Substitutions in an antibody Fv against a nuclear transport factor 2 family protein

The target is a nuclear transport factor 2 family protein from Actinomycetes: MSTPTANKQLVIDFCDALFVPGGAEAAVGKYLSPNYIQHNPYAADGPDALAAFVNSALARNPQTRYELQRSAAEGDLVFVHWRMTTGPADRGTAVTEIFRIDGDRIVEHWDVMQAMPEQTVSEHPLF

The starting Fv, with heavy (HC) and light (LC) chains each numbered sequentially: VH: QVQLVQSGAEVKKPGESVKVSCKASGYTFTKYVMHWVRQAPGQGLEWMGWISPQFDETQYNEKFKGRVTITADKSTSTAYMELSSLRSEDTAVYYCARDGGRDDYWGQGTTVTVSS VL: DIQMTQSPSSLSASVGDRVTITCKASQNIYKLLAWYQQKPGKAPKLLISSASTLASGVPSRFSGSGSGTDFTLTISSLQPEDFATYFCQQNYDDSLTFGQGTKVEIK

Backbone model:
Amino acid sequence: MSTPTANKQLVIDFCDALFVPGGAEAAVGKYLSPNYIQHNPYAADGPDALAAFVNSALARNPQTRYELQRSAAEGDLVFVHWRMTTGPADRGTAVTEIFRIDGDRIVEHWDVMQAMPEQTVSEHPLF
Amino acid sequence: QVQLVQSGAEVKKPGESVKVSCKASGYTFTKYVMHWVRQAPGQGLEWMGWISPQFDETQYNEKFKGRVTITADKSTSTAYMELSSLRSEDTAVYYCARDGGRDDYWGQGTTVTVSS
Amino acid sequence: DIQMTQSPSSLSASVGDRVTITCKASQNIYKLLAWYQQKPGKAPKLLISSASTLASGVPSRFSGSGSGTDFTLTISSLQPEDFATYFCQQNYDDSLTFGQGTKVEIK
Repeated sequence: MSTPTANKQLVIDFCDALFVPGGAEAAVGKYLSPNYIQHNPYAADGPDALAAFVNSALARNPQTRYELQRSAAEGDLVFVHWRMTTGPADRGTAVTEIFRIDGDRIVEHWDVMQAMPEQTVSEHPLF
Repeated sequence: QVQLVQSGAEVKKPGESVKVSCKASGYTFTKYVMHWVRQAPGQGLEWMGWISPQFDETQYNEKFKGRVTITADKSTSTAYMELSSLRSEDTAVYYCARDGGRDDYWGQGTTVTVSS
Repeated sequence: DIQMTQSPSSLSASVGDRVTITCKASQNIYKLLAWYQQKPGKAPKLLISSASTLASGVPSRFSGSGSGTDFTLTISSLQPEDFATYFCQQNYDDSLTFGQGTKVEIK
């Protein structure tokens, strides 16, 4: 069985493990398929490329934090909405990630990002 | 090794309630969804509902909504299914089944007999 | 609700026969379909996940195919131990909707 809610739990567990400093290699080994397909334009396919990408990002911004805002799942897809900050002065970036699940493994990933602009029409935050 | 061990057979009268347990071992109980599925004699498989212990969230088959309650005790890694206002058509084998993998993870089944 | 309709509801076959069981979903479920085998007095056993992926330890005479709404389980050469009821089940949503089952009996 691999229902949407079970897939959502798997993805949240993966993300929690991935963003722990020093945890990326173990996380991608446990949760990602060896044939993991990456659609982020700044990262390559496969678990090792994601671990390297995350390690580089955390080395550049050691105060990086991800705060879960919303999540949903349907079919084999999981959608996660994060507030990402790189330090106390950062107004935040909205990150939406989409994962495809096959069995007990993450097999494909897409994302989009939007930084908080200097000027806004909306009186509401990005979150 | 993943194991799901269910409580023993029950004989009930119409109008009573039954509570079936499913004790999980061999995995992190809170990380997986647990389903309850029943099968009346000579009939197909009928989904009753699920619980996510991690999110403390449930969903029930509309047919049983109002009569079924699914709970989990994280400290004992045990899921429960309680069916109230029993009828003779509730006579079935009740299974727990773990969600979130490719392997077969079902309890051994619990026979519930409802007779006047 | 997603409805799963199996055909036939029962069949009789001889050892060595090719057996085909079909399952139709009331909506597109992509490849999110599983096949189960159940023998009398036993819990269901997973045969096939994701329409076509054999579960661990399942003999290669079992195969699954299809996507969208139409799915097929095939037993290429029926064996005596294959007497059972077979169920399809969708994974598109969180409700485990099963087909009504197909009972395979020996002639």

Every structure and binding outcome described here is computed rather than measured.

1. Q: Can you tell me whether HC Q54K + HC G100L + LC Y92K + LC D94S loses or gains affinity relative to the starting design? A: It is predicted to lose a great deal. Originally, LC Y92 hydrogen-bonds to target E74 and G75, LC D94 to target T3 and T5, and the HC G100 backbone to target M1. The variant cannot be placed reliably on the target, so its contacts are unknown, and no single substitution can be blamed.

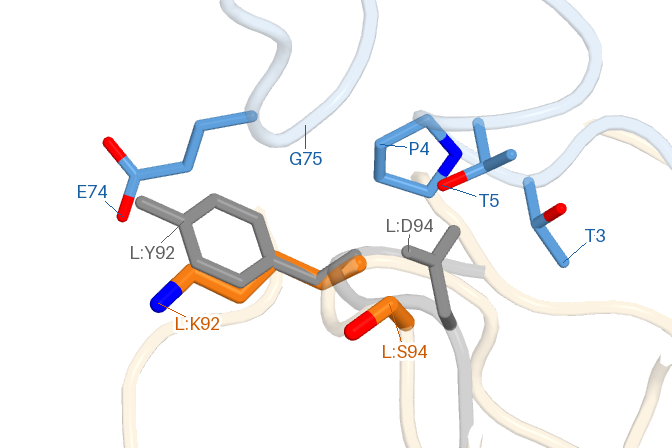
LC Y92K + LC D94S overlaid on the earlier pose near target T3, P4, T5, E74 and G75, with old side chains gray, new ones orange and target residues blue. Here and below, any dashes link polar atoms that lie close in one sampled model; the description keeps to bonds found in a majority of the models.

2. Q: Would LC D93M strengthen the binder's grip? A: No, it weakens the predicted grip. This CDR-L3 residue only grazes the target around P4, before and after. The cost may be indirect: despite some new contacts nearby, HC D99 stops packing against target T3, and HC G100 loses its backbone bond to target M1.

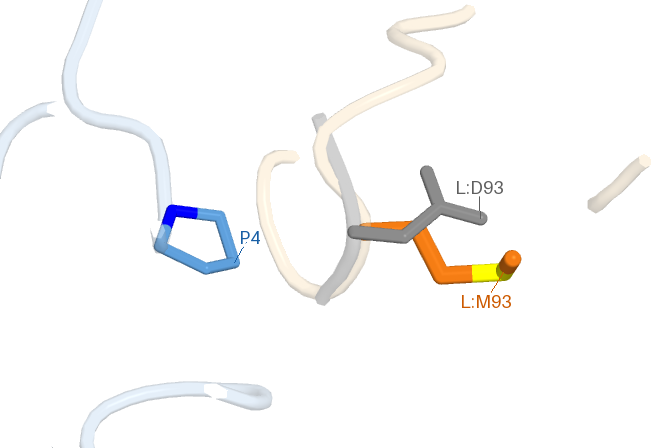
LC D93M beside target P4.

3. Q: How would you describe the impact of HC T30I + LC Q89V + LC N91Y + LC D93M on binding? A: Positive, the prediction says, and this becomes the running best. In CDR-L3, LC N91 rests against target S2, whereas the larger tyrosine covers target M1 too. The other substituted residues stay marginal. Elsewhere, HC E57 gains a salt bridge to target K8, while HC H35 and HC D99 stop packing against target M1. An aromatic ring plausibly suits methionine, but its contribution is not isolated.

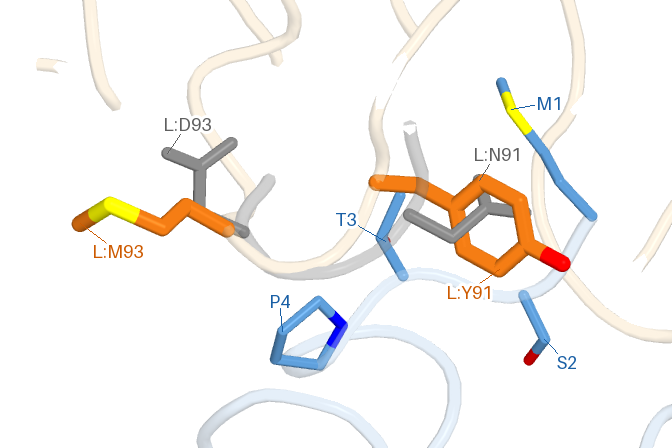
LC N91Y + LC D93M with target M1, S2, T3 and P4.

4. Q: True or false: compared with the running best, HC W50L changes binding very little. A: False; predicted binding improves, and the substitution is kept. The CDR-H2 tryptophan lies against target T5, which leucine hardly reaches. HC Q59 now hydrogen-bonds to that threonine, suggesting that removing the bulky ring admits a polar partner.

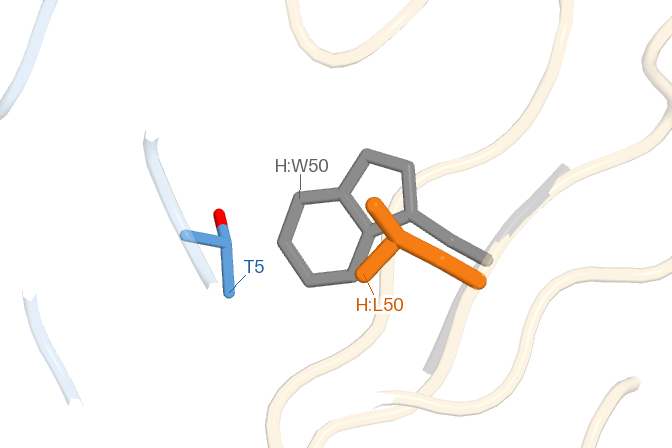
HC W50L beside target T5.

5. Q: Is HC I30L expected to increase affinity? A: No; little change is expected, and isoleucine stays. In the running best, this CDR-H1 residue bonds to target Q9 through its backbone. With leucine, that bond disappears, as does a salt bridge between HC K31 and target D13, so neither seems decisive.

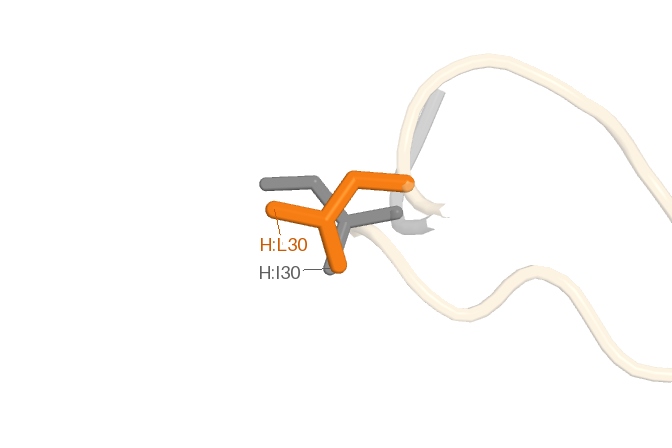
HC I30L, with no target residue near enough to draw.

6. Q: Does the HC Y32T variant lose or gain affinity? A: Neither, as modelled, so it is not adopted. The CDR-H1 tyrosine only brushes target Q9, and threonine makes no lasting contact. The ring apparently contributes little to the interface.

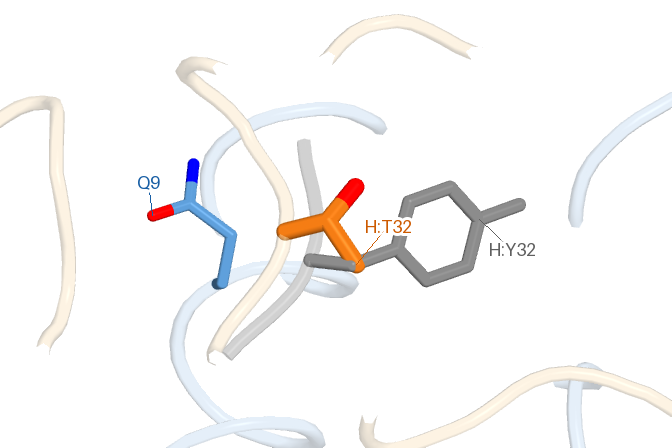
HC Y32T near target Q9.

7. Q: Would HC G100L tighten the hold on the target? A: No, the predicted hold is far weaker. Neither residue makes much contact from this CDR-H3 position, but with leucine, neighboring HC D99 loses its hydrogen bonds and packing with target T3. Glycine's small size or flexibility probably lets the loop seat that aspartate.

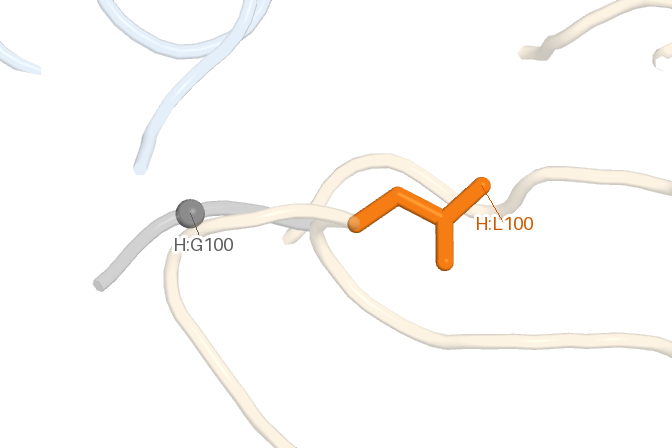
HC G100L, with the old binder overlaid on the new pose and no target residue near enough to draw.

8. Q: What impact does HC D99N have on binding? A: Negligible, by prediction, and aspartate stays. Asparagine preserves the hydrogen bonds to the side chain and backbone of target T3, and added contacts with target M1 bring no clear benefit. Hydrogen bonding seems to matter more here than negative charge.

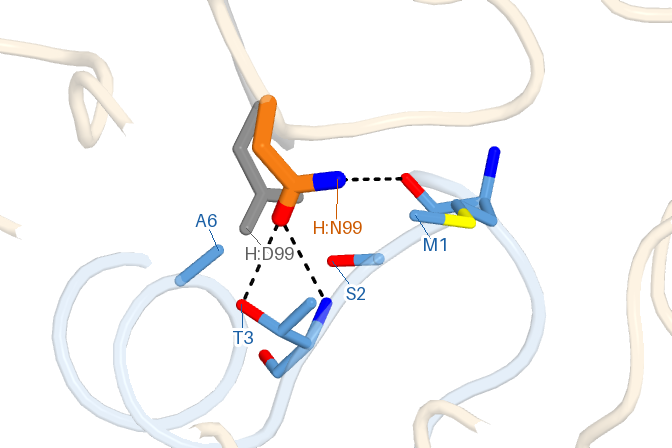
HC D99N with target M1, S2, T3 and A6.

9. Q: True or false: HC K31R + HC L50W + HC Q54P + HC E57T leaves binding much as it is. A: False; predicted binding deteriorates sharply. The salt bridges from HC K31 to target D13 and from HC E57 to target K8 vanish, along with the HC Q54 bond to target D13. The arginine bonds to target Y31 but sits near positively charged target K30. With tryptophan restored, HC Q59 loses target T5, consistent with variant 4, although the blame cannot be apportioned.

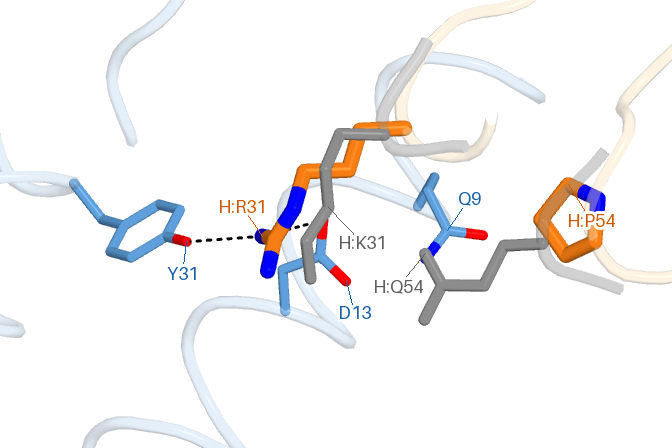
HC K31R + HC Q54P with target Q9, D13 and Y31.

10. Q: Should we expect HC S52H to raise affinity? A: No; a decrease is expected. The CDR-H2 serine hydrogen-bonds to target Q9. Histidine also bonds there and adds packing against target T5 and Q9, so the contacts do not explain the decline.

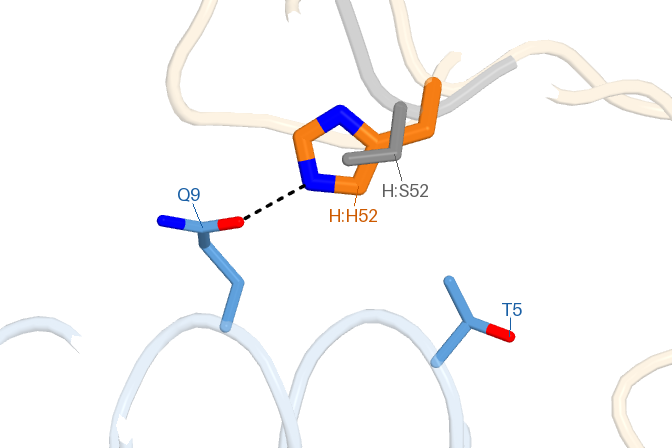
HC S52H with target T5 and Q9.

11. Q: Could you say whether HC Y32R + LC L32W + LC Y91F + LC Y92K loses or gains affinity? A: It loses heavily in the prediction. LC F91 still covers target M1 and S2, but LC K92 gives up the tyrosine's hydrogen bonds and packing with target E74 and G75. In CDR-L1, LC W32 keeps target D76 but loses target G75. Lysine evidently does not reproduce the ring's contacts, even near a glutamate, though this is only one possible cause.

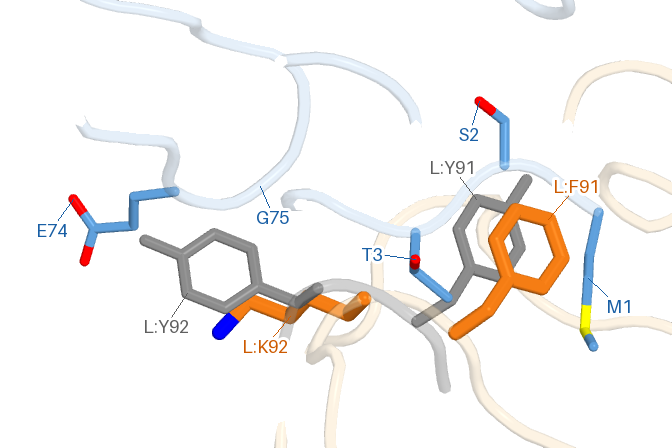
LC Y91F + LC Y92K with target M1, S2, T3, E74 and G75.

12. Q: Would HC I30T + HC E57T + HC G101P + LC D94E strengthen the grip? A: No, the modelled grip weakens greatly. LC E94 retains the aspartate's contacts with target T3, P4 and T5. However, HC T57 cannot form the salt bridge to target K8, HC D99 loses its bond to the target T3 backbone, and LC Y92 loses its bond to target E74. Proline packs against target G103 and D104 but may constrain CDR-H3; these effects cannot be separated.

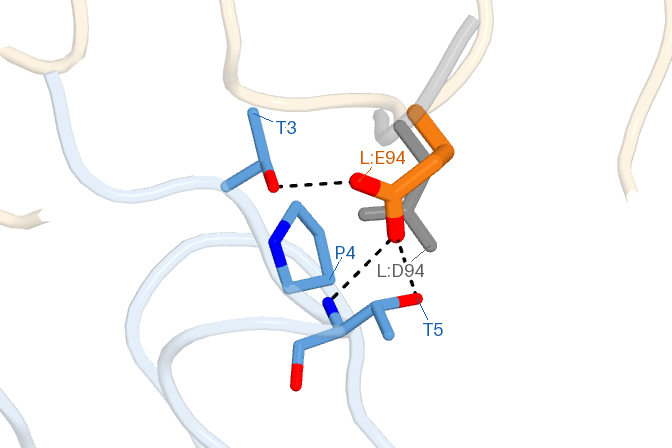
LC D94E with target T3, P4 and T5.

13. Q: How would you rate the effect of HC Q54G on binding? A: Positive, as computed, and it joins the running best. This CDR-H2 position gives up its hydrogen bond to target D13, and HC K31 loses its salt bridge there. In exchange, HC F55 packs against target K8, and HC R102 bonds to the backbone of target D102. Glycine may let the loop settle more favorably.

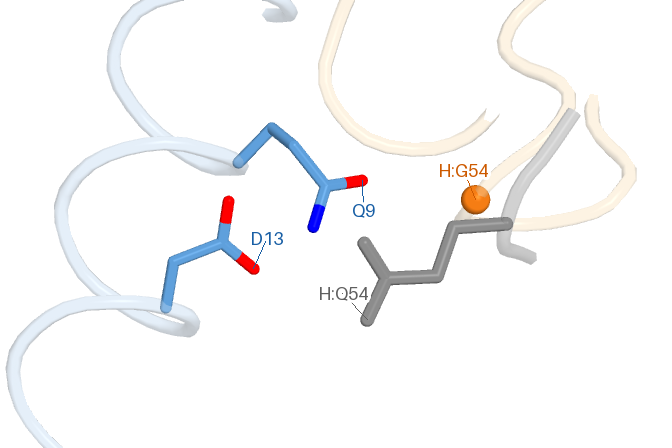
HC Q54G with target Q9 and D13.

14. Q: True or false: HC D99H makes little difference to binding. A: False; predicted binding deteriorates. Histidine leans on target M1 and abandons the bonds to target T3 that both aspartate and asparagine make. LC D94 also loses its bond to that threonine, and HC R102 its hydrogen bond and salt bridge to target D102. The ring probably fits this polar network poorly.

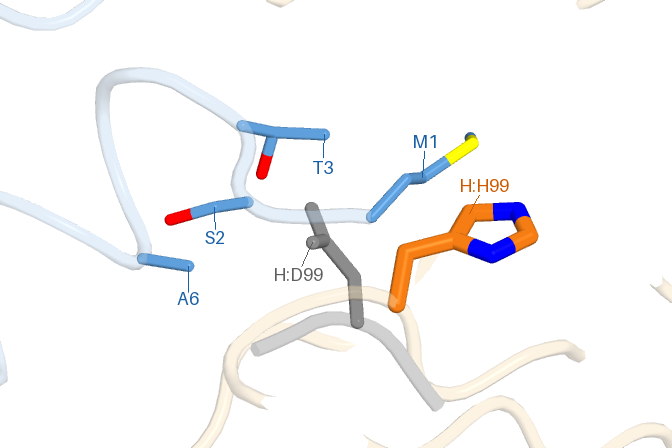
HC D99H with target M1, S2, T3 and A6.

15. Q: Is HC G54S expected to increase affinity? A: No; a decrease is expected. Serine hydrogen-bonds to target Q9, which glycine scarcely touches, but HC R102 loses its bond to the target D102 backbone. Since glutamine and serine both bond to the target yet trail glycine, loop freedom may matter more here than direct contact.

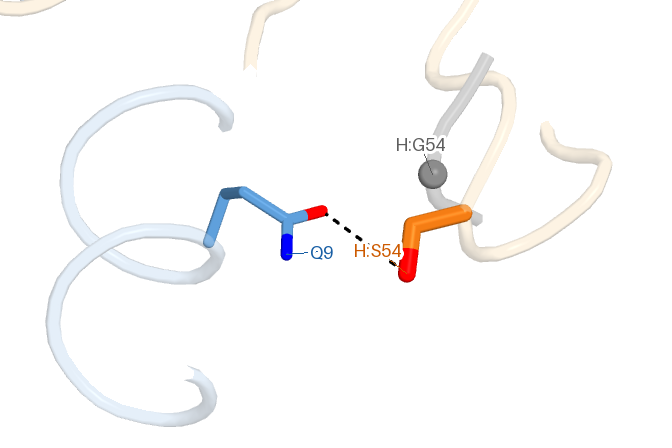
HC G54S beside target Q9.

16. Q: Does HC D99E + HC G101R + LC L32F + LC D94H lose or gain affinity against the running best? A: A large loss is predicted. HC E99 keeps the bonds to target T3, LC F32 keeps the leucine's packing, and HC R101 adds contacts including target S2, N7 and D104. But LC H94 trades target T3, P4 and T5 for the target A73 backbone, and HC R102 lets go of target D102. These losses may outweigh the gains, though no substitution is tested alone.

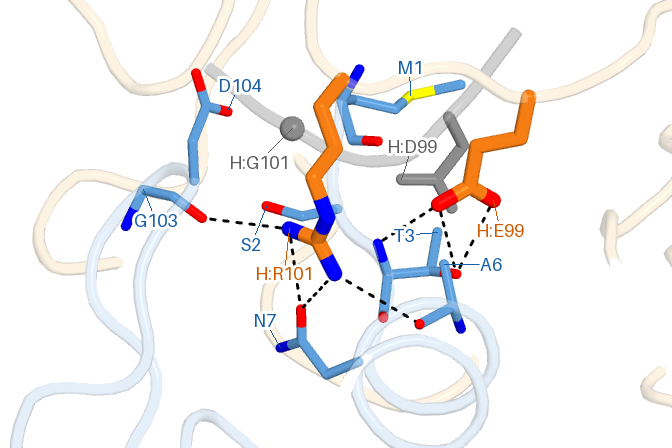
HC G101R + HC D99E with target M1, S2, T3, A6, N7, G103 and D104.

The overall best is variant 13, which carries HC T30I + HC W50L + HC Q54G + LC Q89V + LC N91Y + LC D93M. Its interface is confidently modelled, and it is predicted to bind far better than the start: VH: QVQLVQSGAEVKKPGESVKVSCKASGYTFIKYVMHWVRQAPGQGLEWMGLISPGFDETQYNEKFKGRVTITADKSTSTAYMELSSLRSEDTAVYYCARDGGRDDYWGQGTTVTVSS VL: DIQMTQSPSSLSASVGDRVTITCKASQNIYKLLAWYQQKPGKAPKLLISSASTLASGVPSRFSGSGSGTDFTLTISSLQPEDFATYFCVQYYMDSLTFGQGTKVEIK

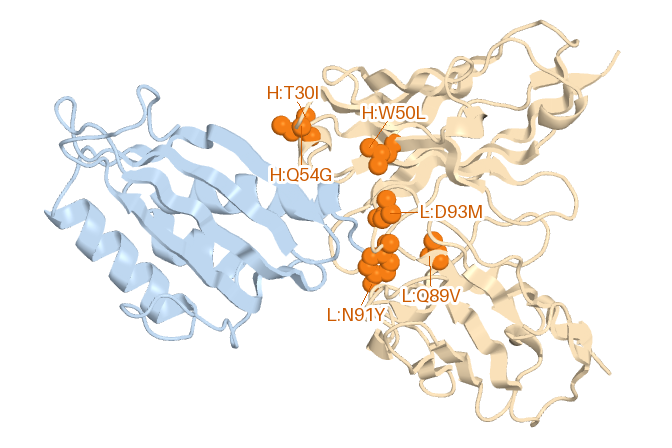
The final complex, with the target pale blue, the binder pale orange and side chains that differ from the start as orange spheres.

What does this target want from a binder? The predictions favor compact hydrogen-bonding side chains around its N-terminus: aspartate or asparagine at HC 99 for target T3, and aspartate at LC 94 for target T3 and T5. In the best design, aromatic and nonpolar residues surround these bonds. LC Y91 and LC L96 cover target M1, LC Y92 and LC L32 meet target E74 to D76, and HC V33 and HC F55 lie along the target's first helix. HC R102 supplies a positive partner for target D102.

The predictions also favor leaving room, with leucine over tryptophan at HC 50, serine over histidine at HC 52, and glycine at HC 54 and HC 100. They disfavor histidine at HC 99 and, on evidence from combined substitutions only, lysine at LC 92 and histidine at LC 94. LC D93M is carried along but is unfavorable by itself. Above all, they argue against adding contacts at the expense of the hydrogen bonds to target T3.